Q: The target is a PqqD family protein from Bacillota: MDQNTNPEARNGDRKYRVRPGFVLREIAGEAAIIPVDGQGAFGNAIMAPNQTAAFLWKAFEQPRTIEEVVAAALEQFDAPRDTIRPAVEKFVMESLNLKTFEEVV
The starting nanobody, numbered sequentially: QVQLQESGGGLVQAGGSLRLSCAVSGITNNDYSPYWYRQAPGKQRELVAIISEFFGIIYADSAKGRFTISRDNTKNTVYLQMDNLKPEDTAVYYCNAFHGGQHYWGQGTQVTVSS

Predicted complex (target, then binder):
């Protein structure tokens, strides 16, 4: 049982990902998040992410830390870290509340 | 410092309407996303509606078409207009703000819908 074998694996090392059963598709240039086998906080609702949300969603399609995605977002968006990091944190927390994301243990 | 105060709950007959208000202080209106949750007796707290900077306005299936979330940025106040109320809507309703990595909750307001 792997509880915590790296003592530096704390809040900064926590990884998050899109839960299985939710897919992002692009239809005619518009992104949509579709529940295909999962059920979020709003049941079968299709969500329409904005451009920032679509980028962040794709970045978390594999398990990643917030810092890894912040680094990717800094390369993608012309915005300072003090703007980007709170946005990534907010996105992850909202997505956990919507039950479209999960923490990877 | 950050405080949320719900109001507007009460007893209403089925088919009626209520408007809930959530006065927010200690945080400016552009720094949080407003949420409405509800919790019926013996049940888990459930998400009702959200205004998201990432996904726009989203409603739970049980609320869609009957409830409207809105905000008045000049008053830093969030609303939940609830129309065509049903006994199944009976619950304590909570507003919530996410700021600085933390969720801030109000004390809740009771909504009771009689048949």
């Amino acid at each position: 049982m792997d509880q915590n074998t790296n003592p530096e694996a704390r809040n900064g090392d926590r990884k998050y990902r899109v839960r299985p059963g939710f897919v992002l598709r692009e239809i005619a240039g518009e992104a949509a998040i579709i529940p295909v086998d999962g059920q979020g906080a709003f049941g079968n609702a299709i969500m329409a992410p904005n451009q920032t949300a679509a980028f962040l969603w794709k970045a978390f399609e594999q398990p990643r830390t917030i810092e890894e995605v912040v680094a990717a977002a800094l390369e993608q968006f012309d915005a300072p870290r003090d703007t980007i990091r709170p946005a990534v944190e907010k996105f992850v927390m909202e997505s956990l509340n919507l039950k479209t994301f999960e923490e990877v243990v | 410092q950050v405080q949320l105060q719900e109001s507007g709950g009460g007893l209403v007959q089925a088919g009626g309407s209520l408007r809930l208000s959530c006065a927010v202080s200690g945080i400016t209106n552009n720094d949080y996303s407003p949420y409405w949750y509800r919790q019926a007796p013996g049940k888990q707290r459930e998400l009702v509606a959200i205004i998201s900077e990432f996904f726009g306005i989203i409603y739970a299936d049980s609320a869609k078409g009957r409830f409207t979330i809105s905000r008045d940025n000049t008053k830093n106040t969030v609303y939940l207009q609830m129309d065509n109320l049903k006994p199944e809507d009976t619950a304590v309703y909570y507003c919530n703000a996410f700021h600085g990595g933390q969720h801030y909750w109000g004390q809740g307001t009771q909504v009771t819908v009689s048949s």

A: Every structure and binding outcome here is a computational prediction, not a measurement.

Q: Should D31N+F54R go into the affinity-maturation round?

A: No; it is predicted to undermine binding. In CDR2, F54 lies against the target's A53, A87, K90, F91 and E94. Arginine keeps the backbone hydrogen bond to the target's N50 but packs only on K90 and F91, perhaps because a charged chain suits this largely nonpolar patch poorly. CDR1 position 31 also loses a faint touch on K90, so the blame may be shared.

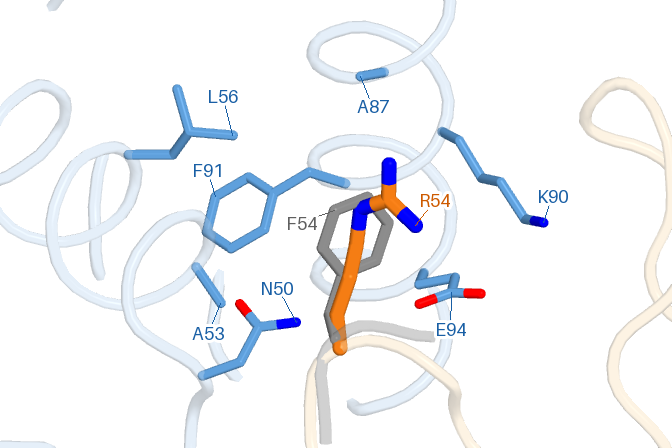
F54R near the target's N50, K90 and F91, with the old side chain gray, the new one orange and target residues blue. Each close-up shows one of several predicted models, with close polar atoms joined by dashes; the description keeps to bonds found in a majority of the models.

Q: Is Y59W an upgrade over the current lead, the starting design?

A: No, it's a sideways move in predicted binding. Y59 in CDR2 only grazes the target's F42, and the larger ring merely grazes F42 and A45.

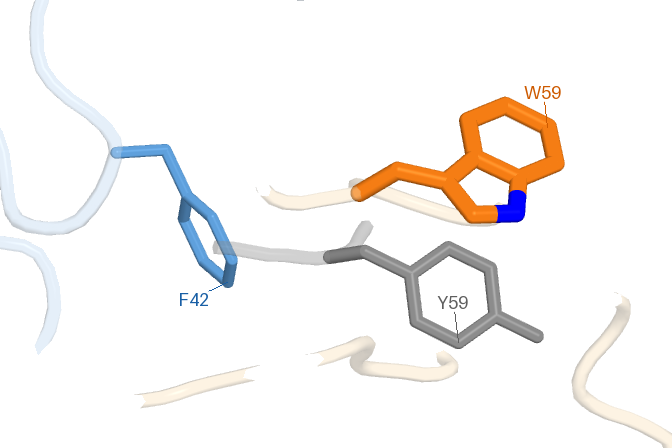
Y59W beside the target's F42.

Q: F54W+H103N: keep or toss, binding-wise?

A: Keep; predicted binding improves greatly, making this the current lead. Tryptophan retains all of phenylalanine's contacts and also reaches the target's T52. In CDR3, position 103 trades packing on the target's M93 for a hydrogen bond to its N97. A broader ring and a new polar partner could both help, but they arrive together, so neither gets sole credit.

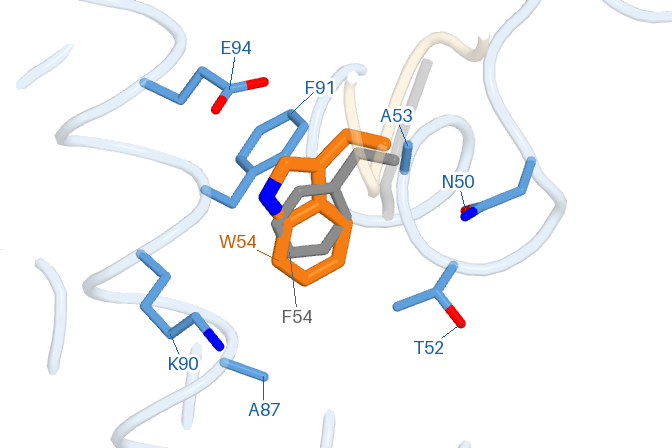
F54W among the target's T52, A53, A87, K90, F91 and E94.

Q: Should W54L go forward for maturation?

A: No; it seems to weaken predicted binding. Leucine holds the backbone bond to the target's N50, but its packing shrinks to A53 and F91. Being hydrophobic is apparently not enough without the ring's breadth.

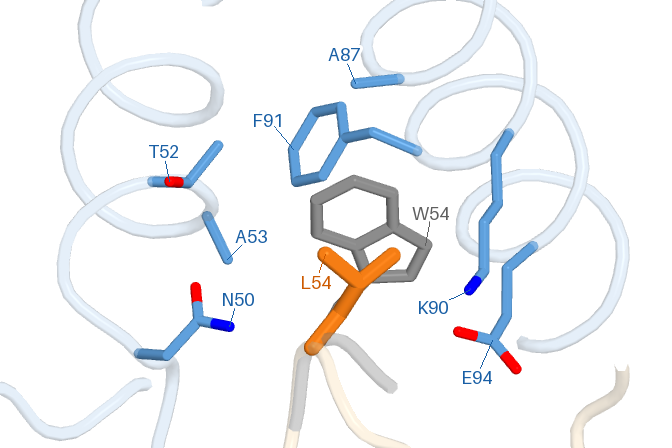
W54L near the target's N50, A53 and F91.

Q: Is F98T+G100V an upgrade?

A: No, it's a predicted downgrade. F98 in CDR3 rests on the target's helical M93, E94 and N97, whereas threonine only brushes M93 and N97. Valine at binder position 100 loses glycine's faint contact with M93. Lost packing is a plausible cause, though the two swaps are not separated.

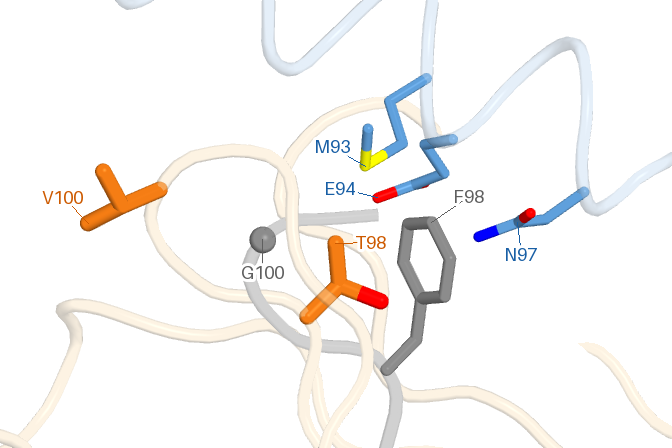
F98T+G100V by the target's M93, E94 and N97.

Q: Keep or toss W54T?

A: Toss; modelled binding worsens sharply. Threonine hydrogen-bonds to the target's E94 but packs only on F91, and the backbone bond to N50 disappears. One new polar contact seems unable to replace both the ring and that anchor.

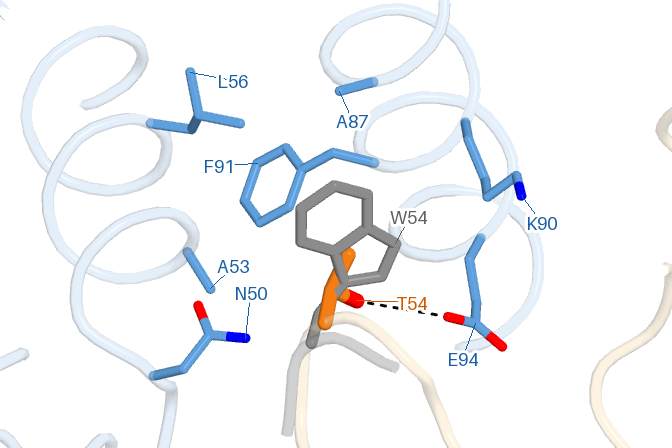
W54T near the target's N50, F91 and E94.

Q: Does F98L belong in the maturation round?

A: Optional; predicted binding is about the same, so F98 stays. Leucine still packs on the target's M93 and E94, and exchanges N97 for K90. This position appears to need nonpolar bulk more than an aromatic ring.

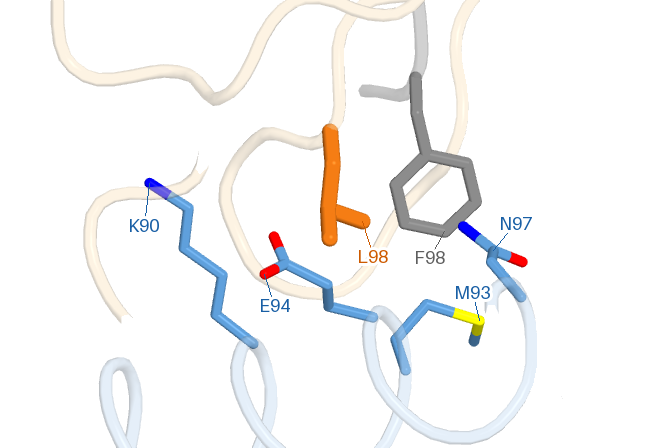
F98L against the target's K90, M93 and E94.

Q: Does I58M improve on the current lead?

A: No, it's a computed downgrade. Both side chains at this CDR2 position pack on the target's loop residues F42 and M47. Nearby, the binder's Y35 and I50 lose the target's L98, and W54 exchanges K90 for L56. The longer chain may disturb the fit, but the contacts give no clear cause.

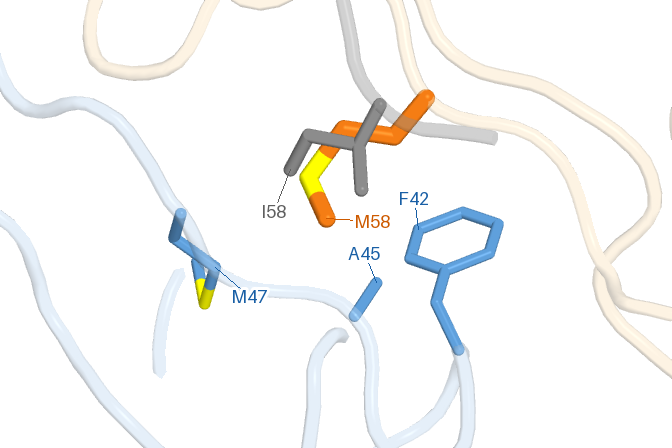
I58M beside the target's F42 and M47.

Q: Y59K: keep or toss?

A: Either; predicted binding hardly changes, and Y59 stays. Lysine skims the target's F42 and A45 just as tyrosine does, while the binder's K64 picks up A45. Position 59 seems too peripheral for its chemistry to matter much.

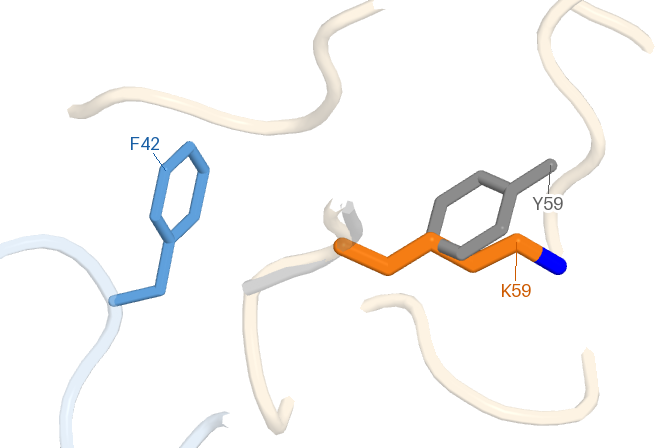
Y59K beside the target's F42.

Q: Should Y35V go into the maturation round?

A: No; it is expected to undermine binding. Y35 in CDR1 hydrogen-bonds to the target's N97 and packs on L98. Valine, short and without a hydroxyl, makes no lasting contact, and the binder's F98 also slips off the target's E94 and N97.

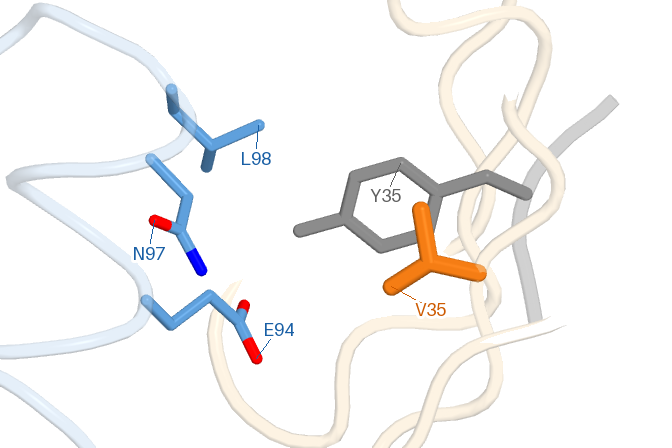
Y35V facing the target's E94, N97 and L98.

Q: Is F98Q an upgrade?

A: No, it's a downgrade in the predictions. Glutamine keeps the target's M93 and hydrogen-bonds to N97, but gives up packing on E94 and N97. Since leucine is tolerated, nonpolar coverage of this helix seems worth more than the added bond.

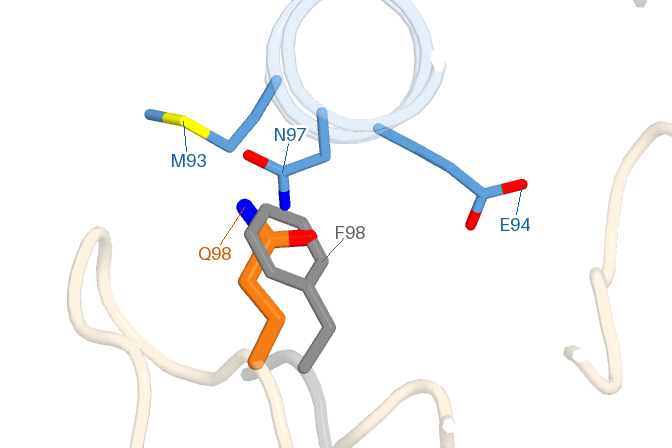
F98Q by the target's M93, E94 and N97.

Q: Keep or toss I58T?

A: Keep; computed binding improves, and this becomes the current lead. Threonine packs on the target's F42 and M47 as isoleucine does, and the binder's Y35 gains a hydrogen bond to the target's E94. A smaller, more polar residue may let the interface settle better, though its own contacts don't explain the gain.

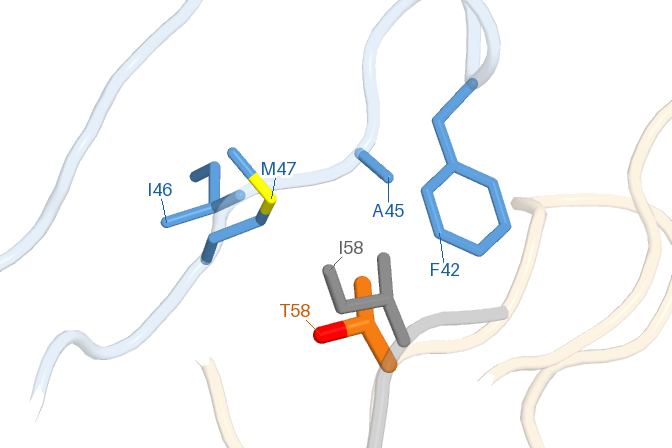
I58T beside the target's F42 and M47.

Q: Should E53F+G101T go forward for maturation?

A: Optional; binding seems unaffected in the predictions, so neither swap is carried on. CDR2 position 53 bonds to the target's N50 through its backbone, which phenylalanine can do equally well. T101 in CDR3 firms up a light contact with the target's M93, while the framework's L47 loses the target's A41.

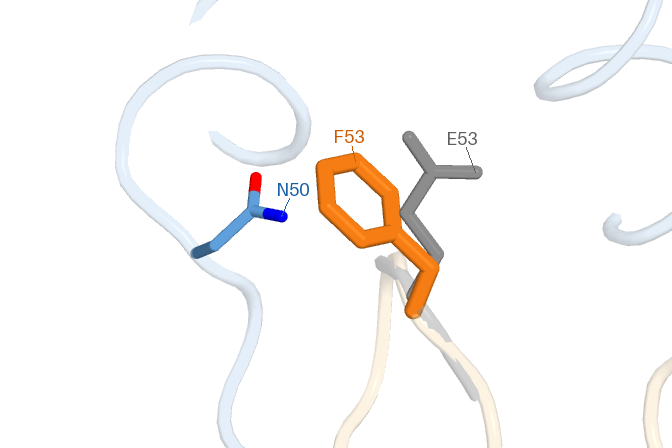
E53F near the target's N50.

Q: Is W54K+F55Y a step up from the current lead?

A: No, it's a predicted step down. Lysine loses the target's A87, K90 and E94. Next door, F55 packs on the target's I33, M47, P49, F91 and L98; tyrosine drops P49 but adds W57, S95 and T100, hydrogen-bonding to the last two. The binder's Y35 also loses its bond to N97. Losing tryptophan could explain the result, leaving tyrosine's own worth unknown.

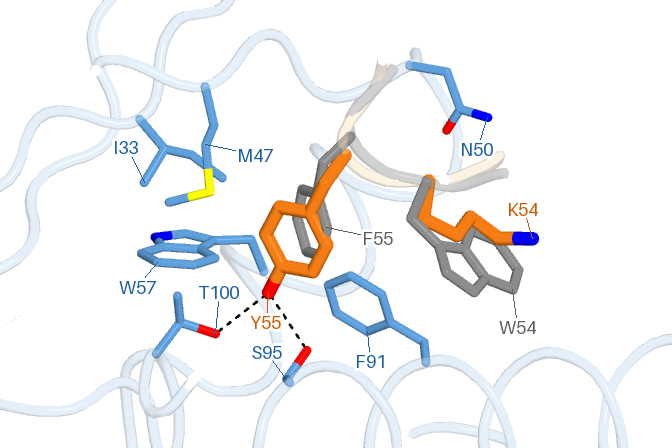
W54K+F55Y among the target's I33, M47, N50, W57, F91, S95 and T100.

Q: T58S: keep or toss?

A: Either; modelled binding holds level, and T58 stays. Serine keeps the target's F42 and lets go of M47 at no evident cost, consistent with a small hydroxyl-bearing residue being enough here.

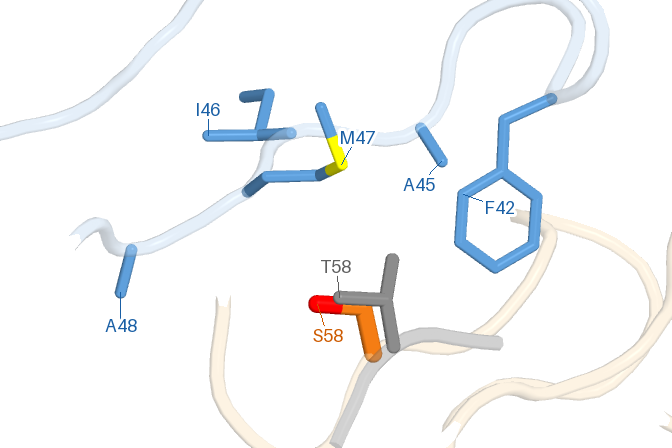
T58S near the target's F42 and M47.

Q: Should S52E+Y59W enter the maturation round?

A: No; it is predicted to undermine binding badly. S52 in CDR2 hydrogen-bonds to the target's E94, and glutamate replaces that bond with a nearby like charge. The binder's Y35 loses its bond to E94 too, though W54 gains one in place of packing. W59 rests on the target's A45. Since Y59W alone is neutral in an earlier design, charge repulsion is the likely cause.

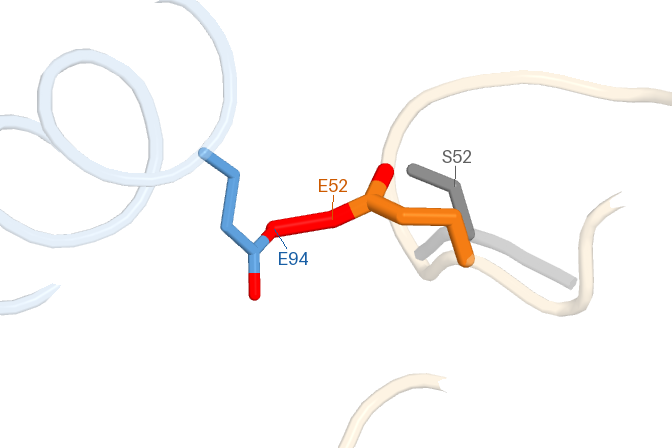
S52E next to the target's E94.

Q: Is W54M an upgrade?

A: No, it's a computed downgrade. Methionine keeps the target's N50, A53, A87 and F91 but misses T52, K90 and E94. A flexible chain apparently cannot cover what the flat double ring does.

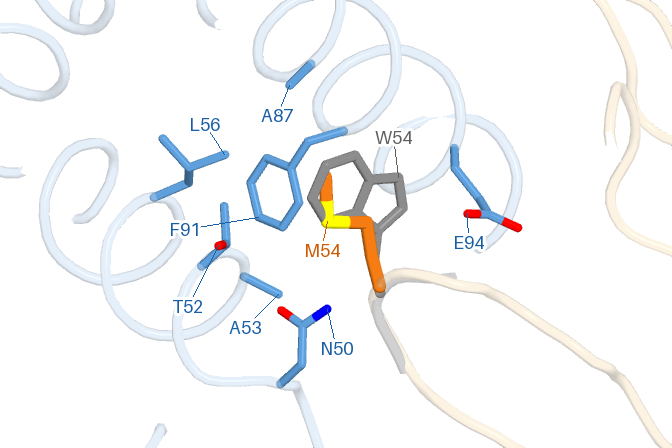
W54M near the target's N50, A53, A87 and F91.

Q: Keep or toss W54S+T58V?

A: Toss; predicted binding worsens. Serine retains the backbone bond to the target's N50 but packs only on F91. Valine touches the target's F42 and M47 as threonine does. The missing ring fits the other losses at position 54, although valine's share is unknown.

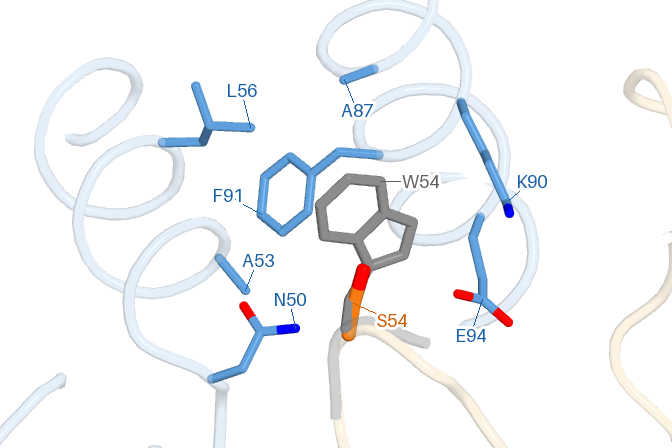
W54S near the target's N50 and F91.

Q: Which design comes out best overall?

A: The one carrying F54W+I58T+H103N, with a confidently modelled interface and predicted binding far better than the start's: QVQLQESGGGLVQAGGSLRLSCAVSGITNNDYSPYWYRQAPGKQRELVAIISEWFGITYADSAKGRFTISRDNTKNTVYLQMDNLKPEDTAVYYCNAFHGGQNYWGQGTQVTVSS

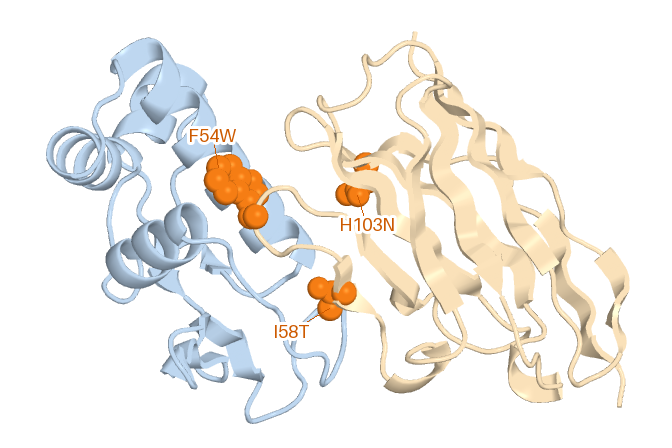
The final complex, with the target pale blue, the binder pale orange and side chains that differ from the start as orange spheres.

Q: What does this target want from a binder?

A: The predictions favor an interface centered on CDR2. Position 54 wants a broad aromatic, best tryptophan, covering the target's helical patch around A53, A87 and F91, while the backbone at 53 and 54 bonds to N50. Beside it, F55 supplies nonpolar packing, as do L47 and I50 on the target's F42. Position 58 favors small, polar threonine or serine.

On the target's helix, the binder's S33, Y35 and S52 offer hydroxyls to E94, Y35 and N103 bond to N97, and position 98 wants phenylalanine or leucine against M93. Positions 53 and 59 appear tolerant. The predictions argue against a negative charge beside the target's E94, smaller or nonaromatic residues at 54, shortening Y35, methionine at 58 and polar residues at 98.